Scientist: The target is an ester cyclase from Gammaproteobacteria: MTAERLIRAFYQDVITADDLSRVPELFSRSFVLHGPPGSPIVPARTEGIEAFSEVLGAFMETFDVDVCIDEIMEEGELASARLTVKVTQRKPFLGLDSIGKQAEYSATNFFRVGDGQIQEEWMTEDFPGMLMQLGCRLHGPDGKLVA

The starting nanobody, numbered sequentially along its chain, is: QVQLVESGGGLVQAGGSLRLSCAASGNIHTPLSAGWYRQTPGSQRELVATISLATLVGAGNTNYVDSVKGRFTISGDNAKNTVYLQMSSLKPEDTAVYYCNLLDLDPAAKDLYLYWGQGTQVTVSS

Co-folded model of the target and the binder:
């Protein structure tokens, strides 16, 4: 399966369809996910498909997620996807009770593919933008509102 | 509000060790992440290490810049509201002012706060 087919199946058949059953087909057992350092959504590093399915499942239970694939690029074993992500909060999230609120944010995720499966992913997702659309405000070091 | 105070810096010989502490005080709600950064005169502050304090699926995941991997360890003590940087096998290029930060979420107010400490000097002599 090509990198493009794997990535499309992941975003359409797993995330948007809210169905984890294809994760073992699409992802290596030794899959590694790299989240942004300090992310309030995902850990900085997740190893293995069991831990990955827990992270992904927690996200998909907390939010109703619809992913639009804007572009996919491939070169060799590497690929990237530029995405527009739409979420609706289903459950409280780290104490935030914004149930029913919607956010739309950008993501550009990078992948390494081998042996017909996704082997590694690096996330670059606008989680701060998501939080602000869900009602959060950001304050800088001096306590003044920044965004 | 929250105040961060770094301590544990000082002068140390190459090959030596130091333990930096970042003590947080004040109205802490849901700490999401903490980090250590360092800065030399004339340069921008650079990342050293981070730790996830809360995510959807737990806490404690760490990340390090390549130049400190295997030598530095970030850790947290939730009971003391303190984050540590254990530094070993110190090199002269580790000389810098070290800063900690903390990202805290107040979920009732829906406020995210980024706090920084004042810094602690680490000097590694040959």
């Amino acid at each position: 399966m090509t990198a493009e087919r794997l990535i499309r199946a992941f975003y359409q058949d797993v995330i948007t369809a809210d169905d984890l059953s294809r994760v073992p087909e699409l992802f290596s057992r030794s899959f590694v996910l790299h989240g942004p350092p300090g992310s309030p959504i995902v850990p900085a590093r997740t190893e293995g498909i069991e831990a990955f399915s827990e992270v992904l499942g927690a996200f998909m239970e907390t939010f109703d997620v619809d992913v639009c694939i804007d572009e996919i690029m491939e070169e060799g074993e590497l690929a990237s996807a530029r995405l527009t992500v739409k979420v609706t909060q289903r459950k409280p999230f780290l104490g935030l009770d914004s149930i029913g609120k919607q956010a739309e944010y950008s993501a550009t995720n990078f992948f390494r593919v081998g042996d017909g499966q996704i082997q590694e992913e690096w996330m670059t997702e606008d989680f701060p933008g998501m939080l602000m659309q869900l009602g959060c405000r950001l304050h800088g070091p001096d306590g003044k509102l920044v965004a | 509000q929250v105040q961060l105070v770094e301590s544990g810096g000082g002068l140390v010989q190459a090959g030596g060790s130091l333990r930096l502490s970042c003590a947080a005080s004040g109205n802490i709600h849901t700490p999401l992440s903490a980090g250590w950064y360092r800065q030399t005169p004339g340069s921008q502050r650079e990342l050293v290490a981070t730790i996830s304090l809360a995510t959807l699926v737990g806490a404690g995941n760490t990340n390090y810049v390549d130049s400190v991997k295997g030598r530095f360890t970030i850790s947290g003590d939730n009971a003391k509201n303190t984050v540590y940087l254990q530094m070993s096998s110190l090199k002269p290029e580790d000389t810098a002012v070290y800063y900690c930060n903390l990202l805290d979420l107040d979920p009732a107010a829906k406020d995210l706060y980024l706090y920084w400490g004042q810094g602690t000097q680490v000097t590694v002599s040959s």

All structures and binding effects here are computed estimates, untested by experiment.

Is V57Y/K110R harmful or helpful? The nanobody's Val57, in CDR2, touches target Pro43 and Val55. Lys110, in CDR3, lies against target Leu96, Gly135 and Cys136 and hydrogen-bonds to Ser98.

Colleague: Neither, the predictions suggest, so the starting sequence remains the working design. Tyr57 lines the target loop from Pro40 to Pro43 and hydrogen-bonds to the Ser39 backbone. Arg110 reaches the target's Asp97 backbone but leaves Cys136. Extra contacts need not bring a gain.

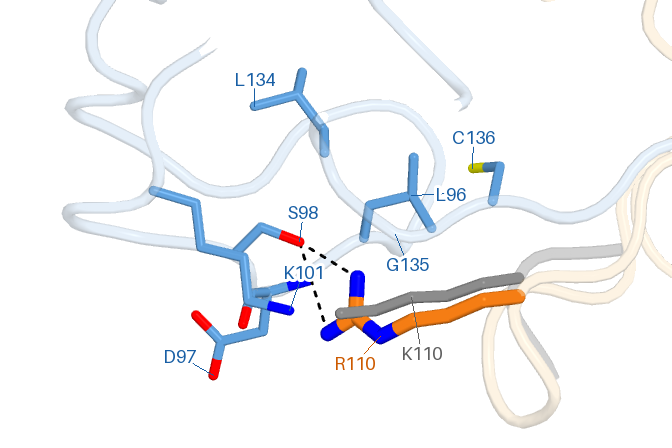
K110R is shown near target Leu96, Asp97 and Ser98, with the old side chain gray, the new one orange and target residues blue. The close-ups each come from a single predicted structure, whose polar contacts are dashed; a bond that most other predictions lack is treated as absent in the text.

Scientist: Which direction does binding move with L105I/P107T? These CDR3 residues touch target Leu96 and Gly95, respectively.

Colleague: Predicted binding stays about flat, and neither mutation is kept. Ile105 leaves target Leu96 and only grazes Cys136, while Thr107 still meets Gly95. Both positions seem fairly tolerant.

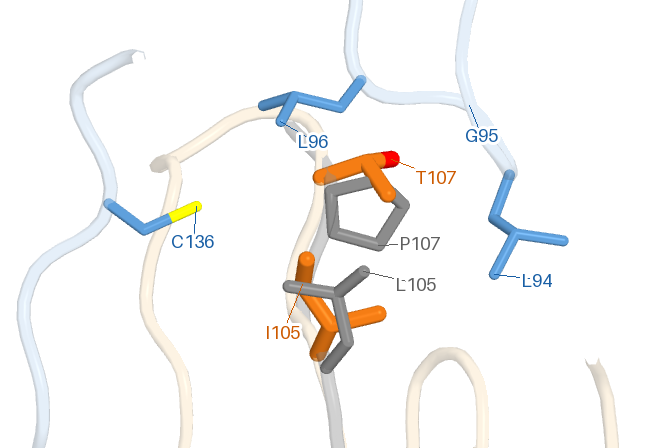
L105I/P107T is shown near target Gly95, Leu96 and Cys136.

Scientist: How does K110S/Y113Q change binding? Besides its side-chain contacts, Lys110 pairs backbones with target Arg137, and Tyr113 rests on target His139.

Colleague: It severely erodes predicted binding, leaving no reliable model of the complex. Shortening the lysine and removing the ring may both strip support from CDR3.

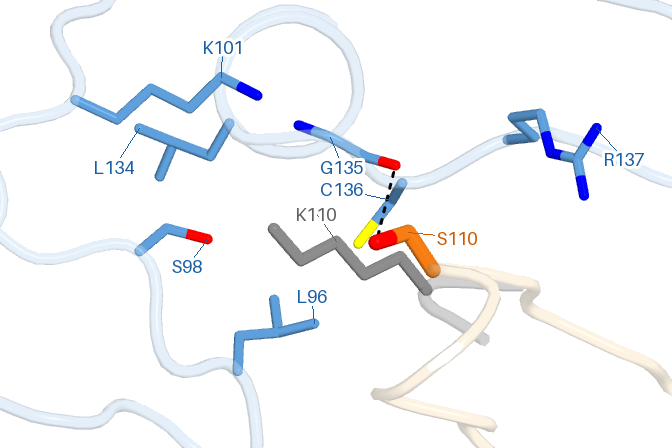
K110S is shown near target Leu96, Ser98 and Arg137.

Scientist: Does V57Y/L112F retain, exceed or fall short of the working design's binding? Val57 touches target Pro43 and Val55, and Leu112 sits among target Leu131, Cys136 and Leu138.

Colleague: It exceeds it in the predictions and becomes the working design. Tyr57 again lines the target loop, and neighboring Leu56 gains a backbone hydrogen bond to target Pro40. Phe112 keeps leucine's partners and its backbone bonds to target Arg137 and His139. The ring may fill that hydrophobic patch better, though neither mutation is tested alone.

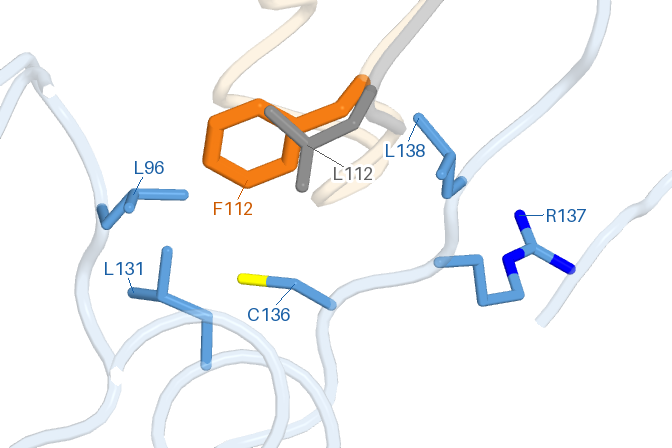
L112F is shown near target Leu131, Cys136 and Leu138.

Scientist: Is L32F/L114P likely to hurt? Leu32, in CDR1, touches target Pro40 and Leu94, and Leu114 pairs backbones with target His139.

Colleague: Yes, badly: no convincing complex is predicted. Proline lacks an amide hydrogen and may disrupt the strand pairing, while phenylalanine may crowd the target loops.

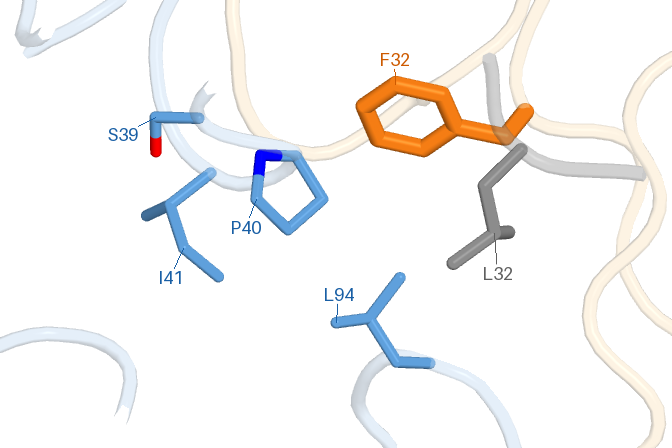
L32F is shown near target Pro40 and Leu94.

Scientist: Would T50W/L56N help or harm? In CDR2, Thr50 grazes target Pro37 and Gly38, while Leu56 nestles among target Ile41, Ala58, Phe59, Thr62 and Phe93.

Colleague: Harm, greatly, by the predictions, which cannot place the nanobody reliably. Polar asparagine probably suits that greasy pocket poorly, and tryptophan may be too bulky.

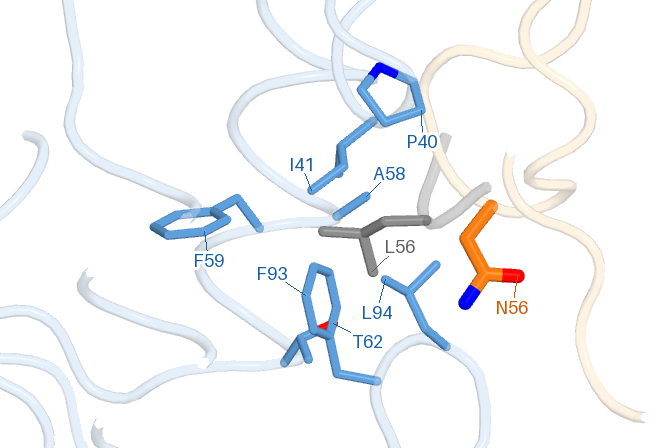
L56N is shown near target Ile41, Phe59 and Phe93.

Scientist: Which way does binding go with L56N/P107T, changing that same pocket leucine and the proline on target Gly95?

Colleague: Sharply downward in the predictions, again without a dependable complex. Since P107T was tolerated earlier, Asn56 is the likelier cause.

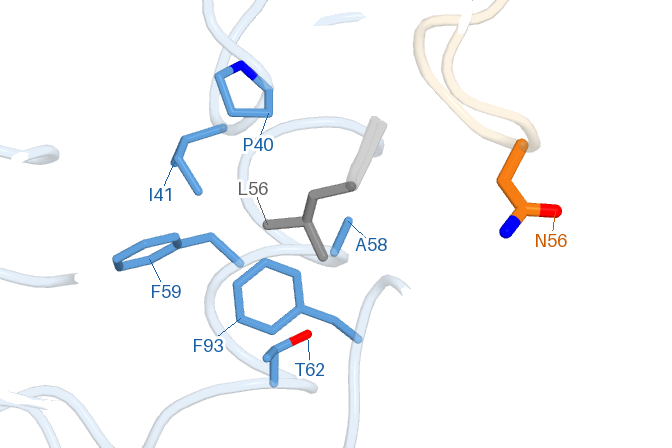
L56N is laid onto the working design's pose near target Ile41, Phe59 and Phe93.

Scientist: What does L56V/D111P do? Leu56 occupies the pocket, and CDR3's Asp111 forms a salt bridge with target Arg137 and a hydrogen bond with His139.

Colleague: It greatly weakens predicted binding, and the pose becomes uncertain. Valine may be too short for the pocket, and proline can supply neither of aspartate's polar interactions.

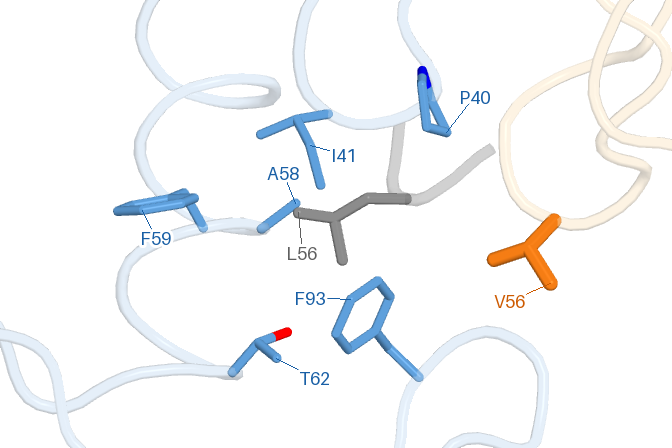
L56V is laid onto the working design's pose near target Ala58, Phe59 and Phe93.

Scientist: How does Y57N/L105M measure up? Tyr57 lines target Pro40 through Pro43, and Leu105 touches target Leu96.

Colleague: It falls far short in predicted binding. Asn57 touches only target Val55, Met105 shifts to target Leu94, and Leu56 loses its backbone bond to target Pro40. Losing the ring's broad contact with the loop is a plausible cause.

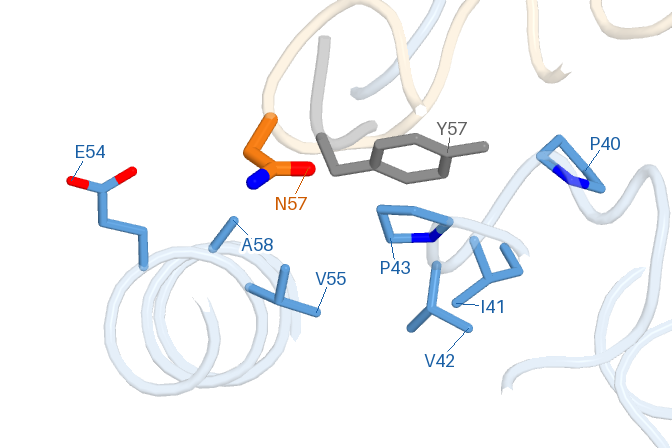
Y57N is shown near target Pro40, Pro43 and Val55.

Scientist: Should T55R/F112I hurt the interaction? Thr55, in CDR2, rests on target Pro40, and Phe112 occupies the patch around target Leu131.

Colleague: No, it probably stays about the same in the predictions, so the working design stands. Arg55 only brushes target Pro40, and CDR1 loses contacts with that loop. Ile112 keeps phenylalanine's partners, suggesting that this patch accepts nonaromatic hydrophobic residues too.

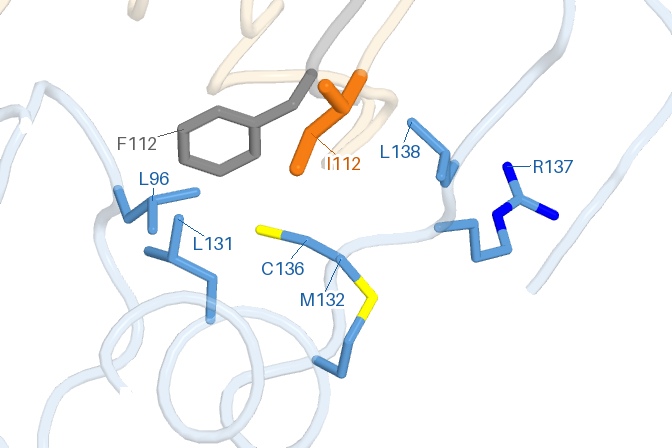
F112I is shown near target Leu131, Cys136 and Leu138.

Scientist: Is L32Y/D111L helpful or harmful? Leu32 touches target Pro40 and Leu94, and Asp111 engages target Arg137 and His139.

Colleague: Very harmful, the models suggest, with no trustworthy pose. Leucine cannot make the salt bridge, and tyrosine may crowd CDR1's contact. The two effects can't be separated.

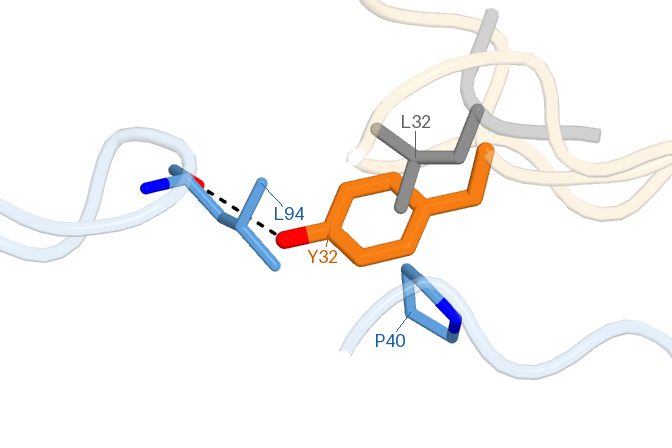
L32Y is shown near target Pro40 and Leu94.

Scientist: Where does P107V/K110R take binding? Pro107 touches target Gly95, and Lys110 contacts target Leu96, Ser98, Gly135 and Cys136.

Colleague: Upward, as predicted, making this candidate the working design. Val107 stays on target Gly95. Arg110 keeps the hydrogen bond to target Ser98 and adds one to the Leu134 backbone, while the nanobody's Leu103 meets target Pro40. Arginine's branched, hydrogen-bonding tip may help, but K110R gave no gain in its earlier pairing, so the credit is uncertain.

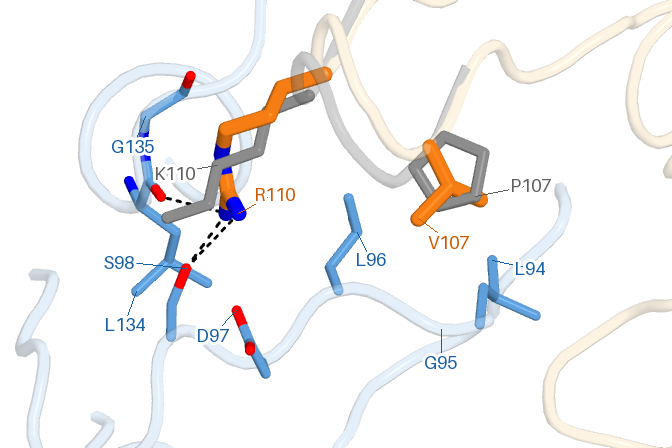
P107V/K110R is shown near target Gly95, Ser98 and Leu134.

Scientist: How does L103I/F112Q affect binding? Leu103 touches target Pro40, and Phe112 now contacts target Leu96 as well as its usual patch.

Colleague: Predicted binding erodes drastically, with no credible complex. Leucine, phenylalanine and isoleucine have all been accommodated at 112, so glutamine's polarity is the main suspect, though Ile103 may contribute.

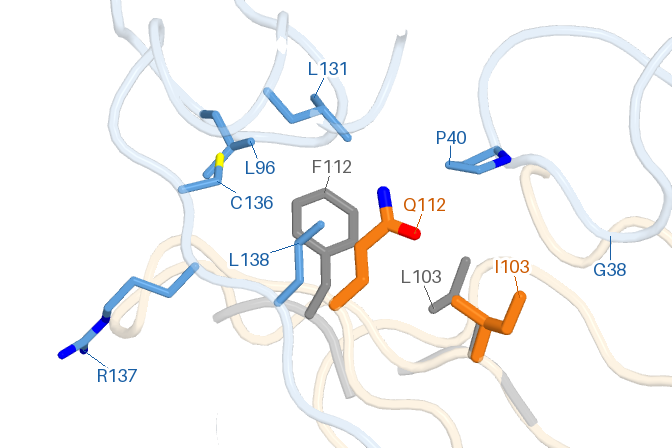
L103I/F112Q is laid onto the working design's pose near target Pro40, Leu131 and Leu138.

Scientist: Does T55N/Y57V match, beat or trail the working design? Both original residues touch target Pro40, with Tyr57 extending along the loop.

Colleague: It trails in predicted binding. Asn55 still touches target Pro40, but Val57 returns to target Pro43 and Val55, losing the hydrogen bond to Ser39. That suggests tyrosine is useful here.

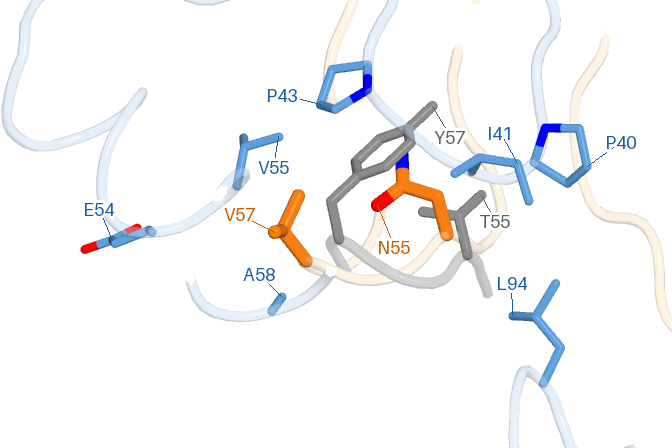
T55N/Y57V is shown near target Pro40, Pro43 and Val55.

Scientist: Is L56I/D111Q likely to weaken the interaction? Leu56 fills the pocket by target Phe59, and Asp111 pairs with target Arg137.

Colleague: Yes, a large loss is predicted. Ile56 remains in the pocket but trades target Ala58 for Leu94. Gln111 keeps the hydrogen bond to target His139 without the salt bridge, and Arg110 and Phe112 both lose target Leu96. Either shape or charge could explain the decline.

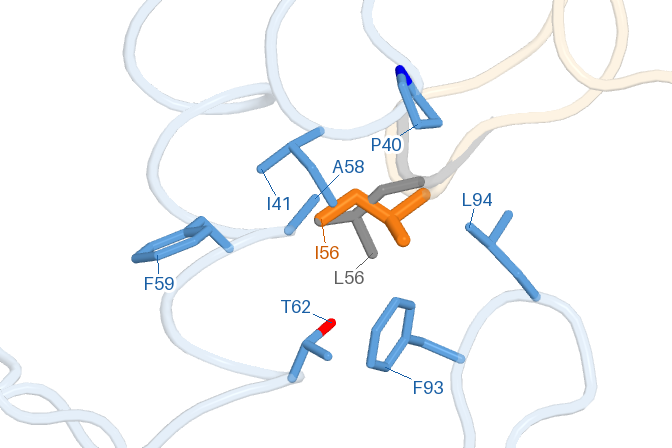
L56I is shown near target Ala58, Phe59 and Leu94.

Scientist: Does S33T/A54K harm or help? Ser33, in CDR1, hydrogen-bonds to the backbone of target Gly38, and Ala54, in CDR2, grazes target Leu94.

Colleague: It helps, according to the predictions, and both mutations enter the working design. Thr33 keeps the same hydrogen bond, and Lys54 hardly reaches target Leu94 either. The contacts don't explain the gain.

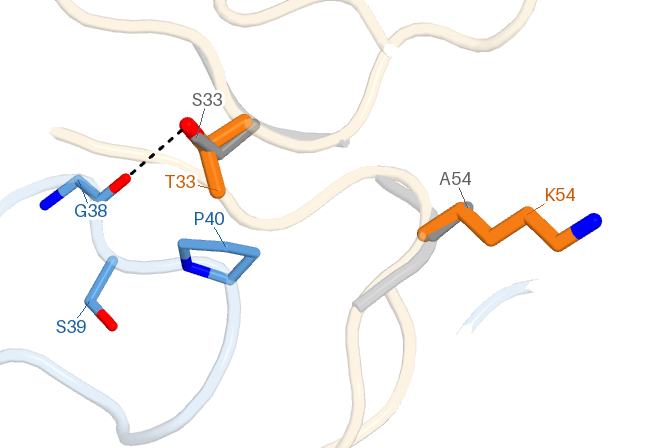
S33T/A54K is shown near target Gly38, Ser39 and Pro40.

Scientist: Which direction does binding move with L56E/Y113F? Leu56 sits in the hydrophobic pocket, and Tyr113 lies on target His139.

Colleague: Steeply downward in the predictions, with no reliable pose. Burying a charge beside target Phe59 and Phe93 is probably costlier than losing tyrosine's hydroxyl.

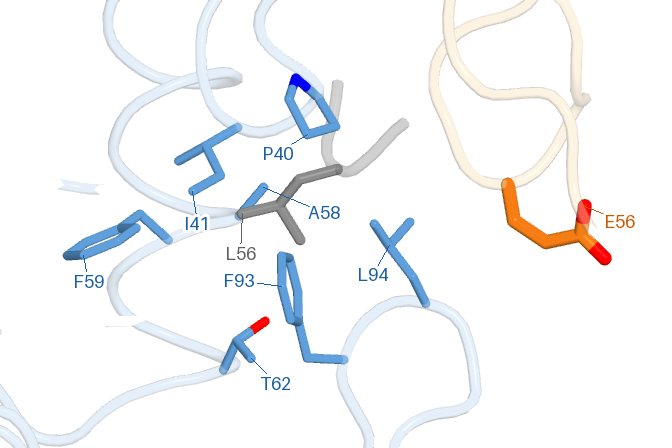
L56E is laid onto the working design's pose near target Ile41, Phe59 and Phe93.

Scientist: Which design comes out best overall?

Colleague: The one carrying S33T/A54K/V57Y/P107V/K110R/L112F, predicted to bind far better than the starting nanobody: QVQLVESGGGLVQAGGSLRLSCAASGNIHTPLTAGWYRQTPGSQRELVATISLKTLYGAGNTNYVDSVKGRFTISGDNAKNTVYLQMSSLKPEDTAVYYCNLLDLDVAARDFYLYWGQGTQVTVSS

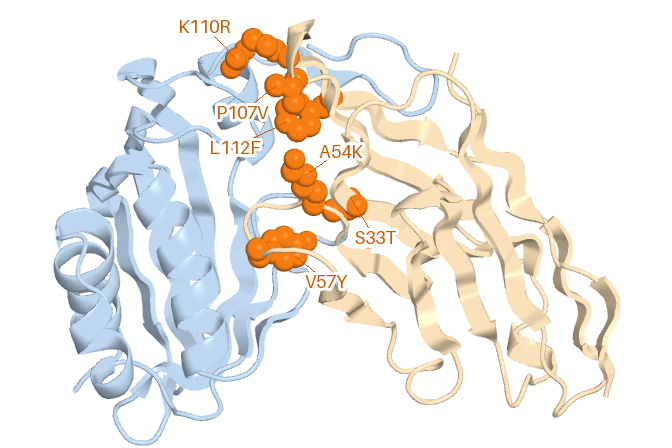
The whole final complex is shown with the target pale blue, the nanobody pale orange and the mutated side chains as orange spheres.

Scientist: What does this target want from a binder?

Colleague: The predictions favor two anchors. In CDR2, Leu56 fills the pocket formed by target Ile41, Phe59 and Phe93, while Tyr57 covers the Ser39 to Pro43 loop. In CDR3, residues 110 to 114 pair with the target strand from Arg137 to His139. That stretch favors a long, basic side chain at 110, aspartate at 111 for the salt bridge, and a sizable hydrophobic residue at 112. Positions 55, 105 and 107 seem more forgiving.

The predictions argue against replacing Leu56, especially with polar or charged residues, and against shrinking Tyr57, removing Asp111's charge or making 112 polar. They also disfavor proline in the pairing strand and aromatic rings at 32. Because the mutations came in pairs, each single-position preference remains an inference.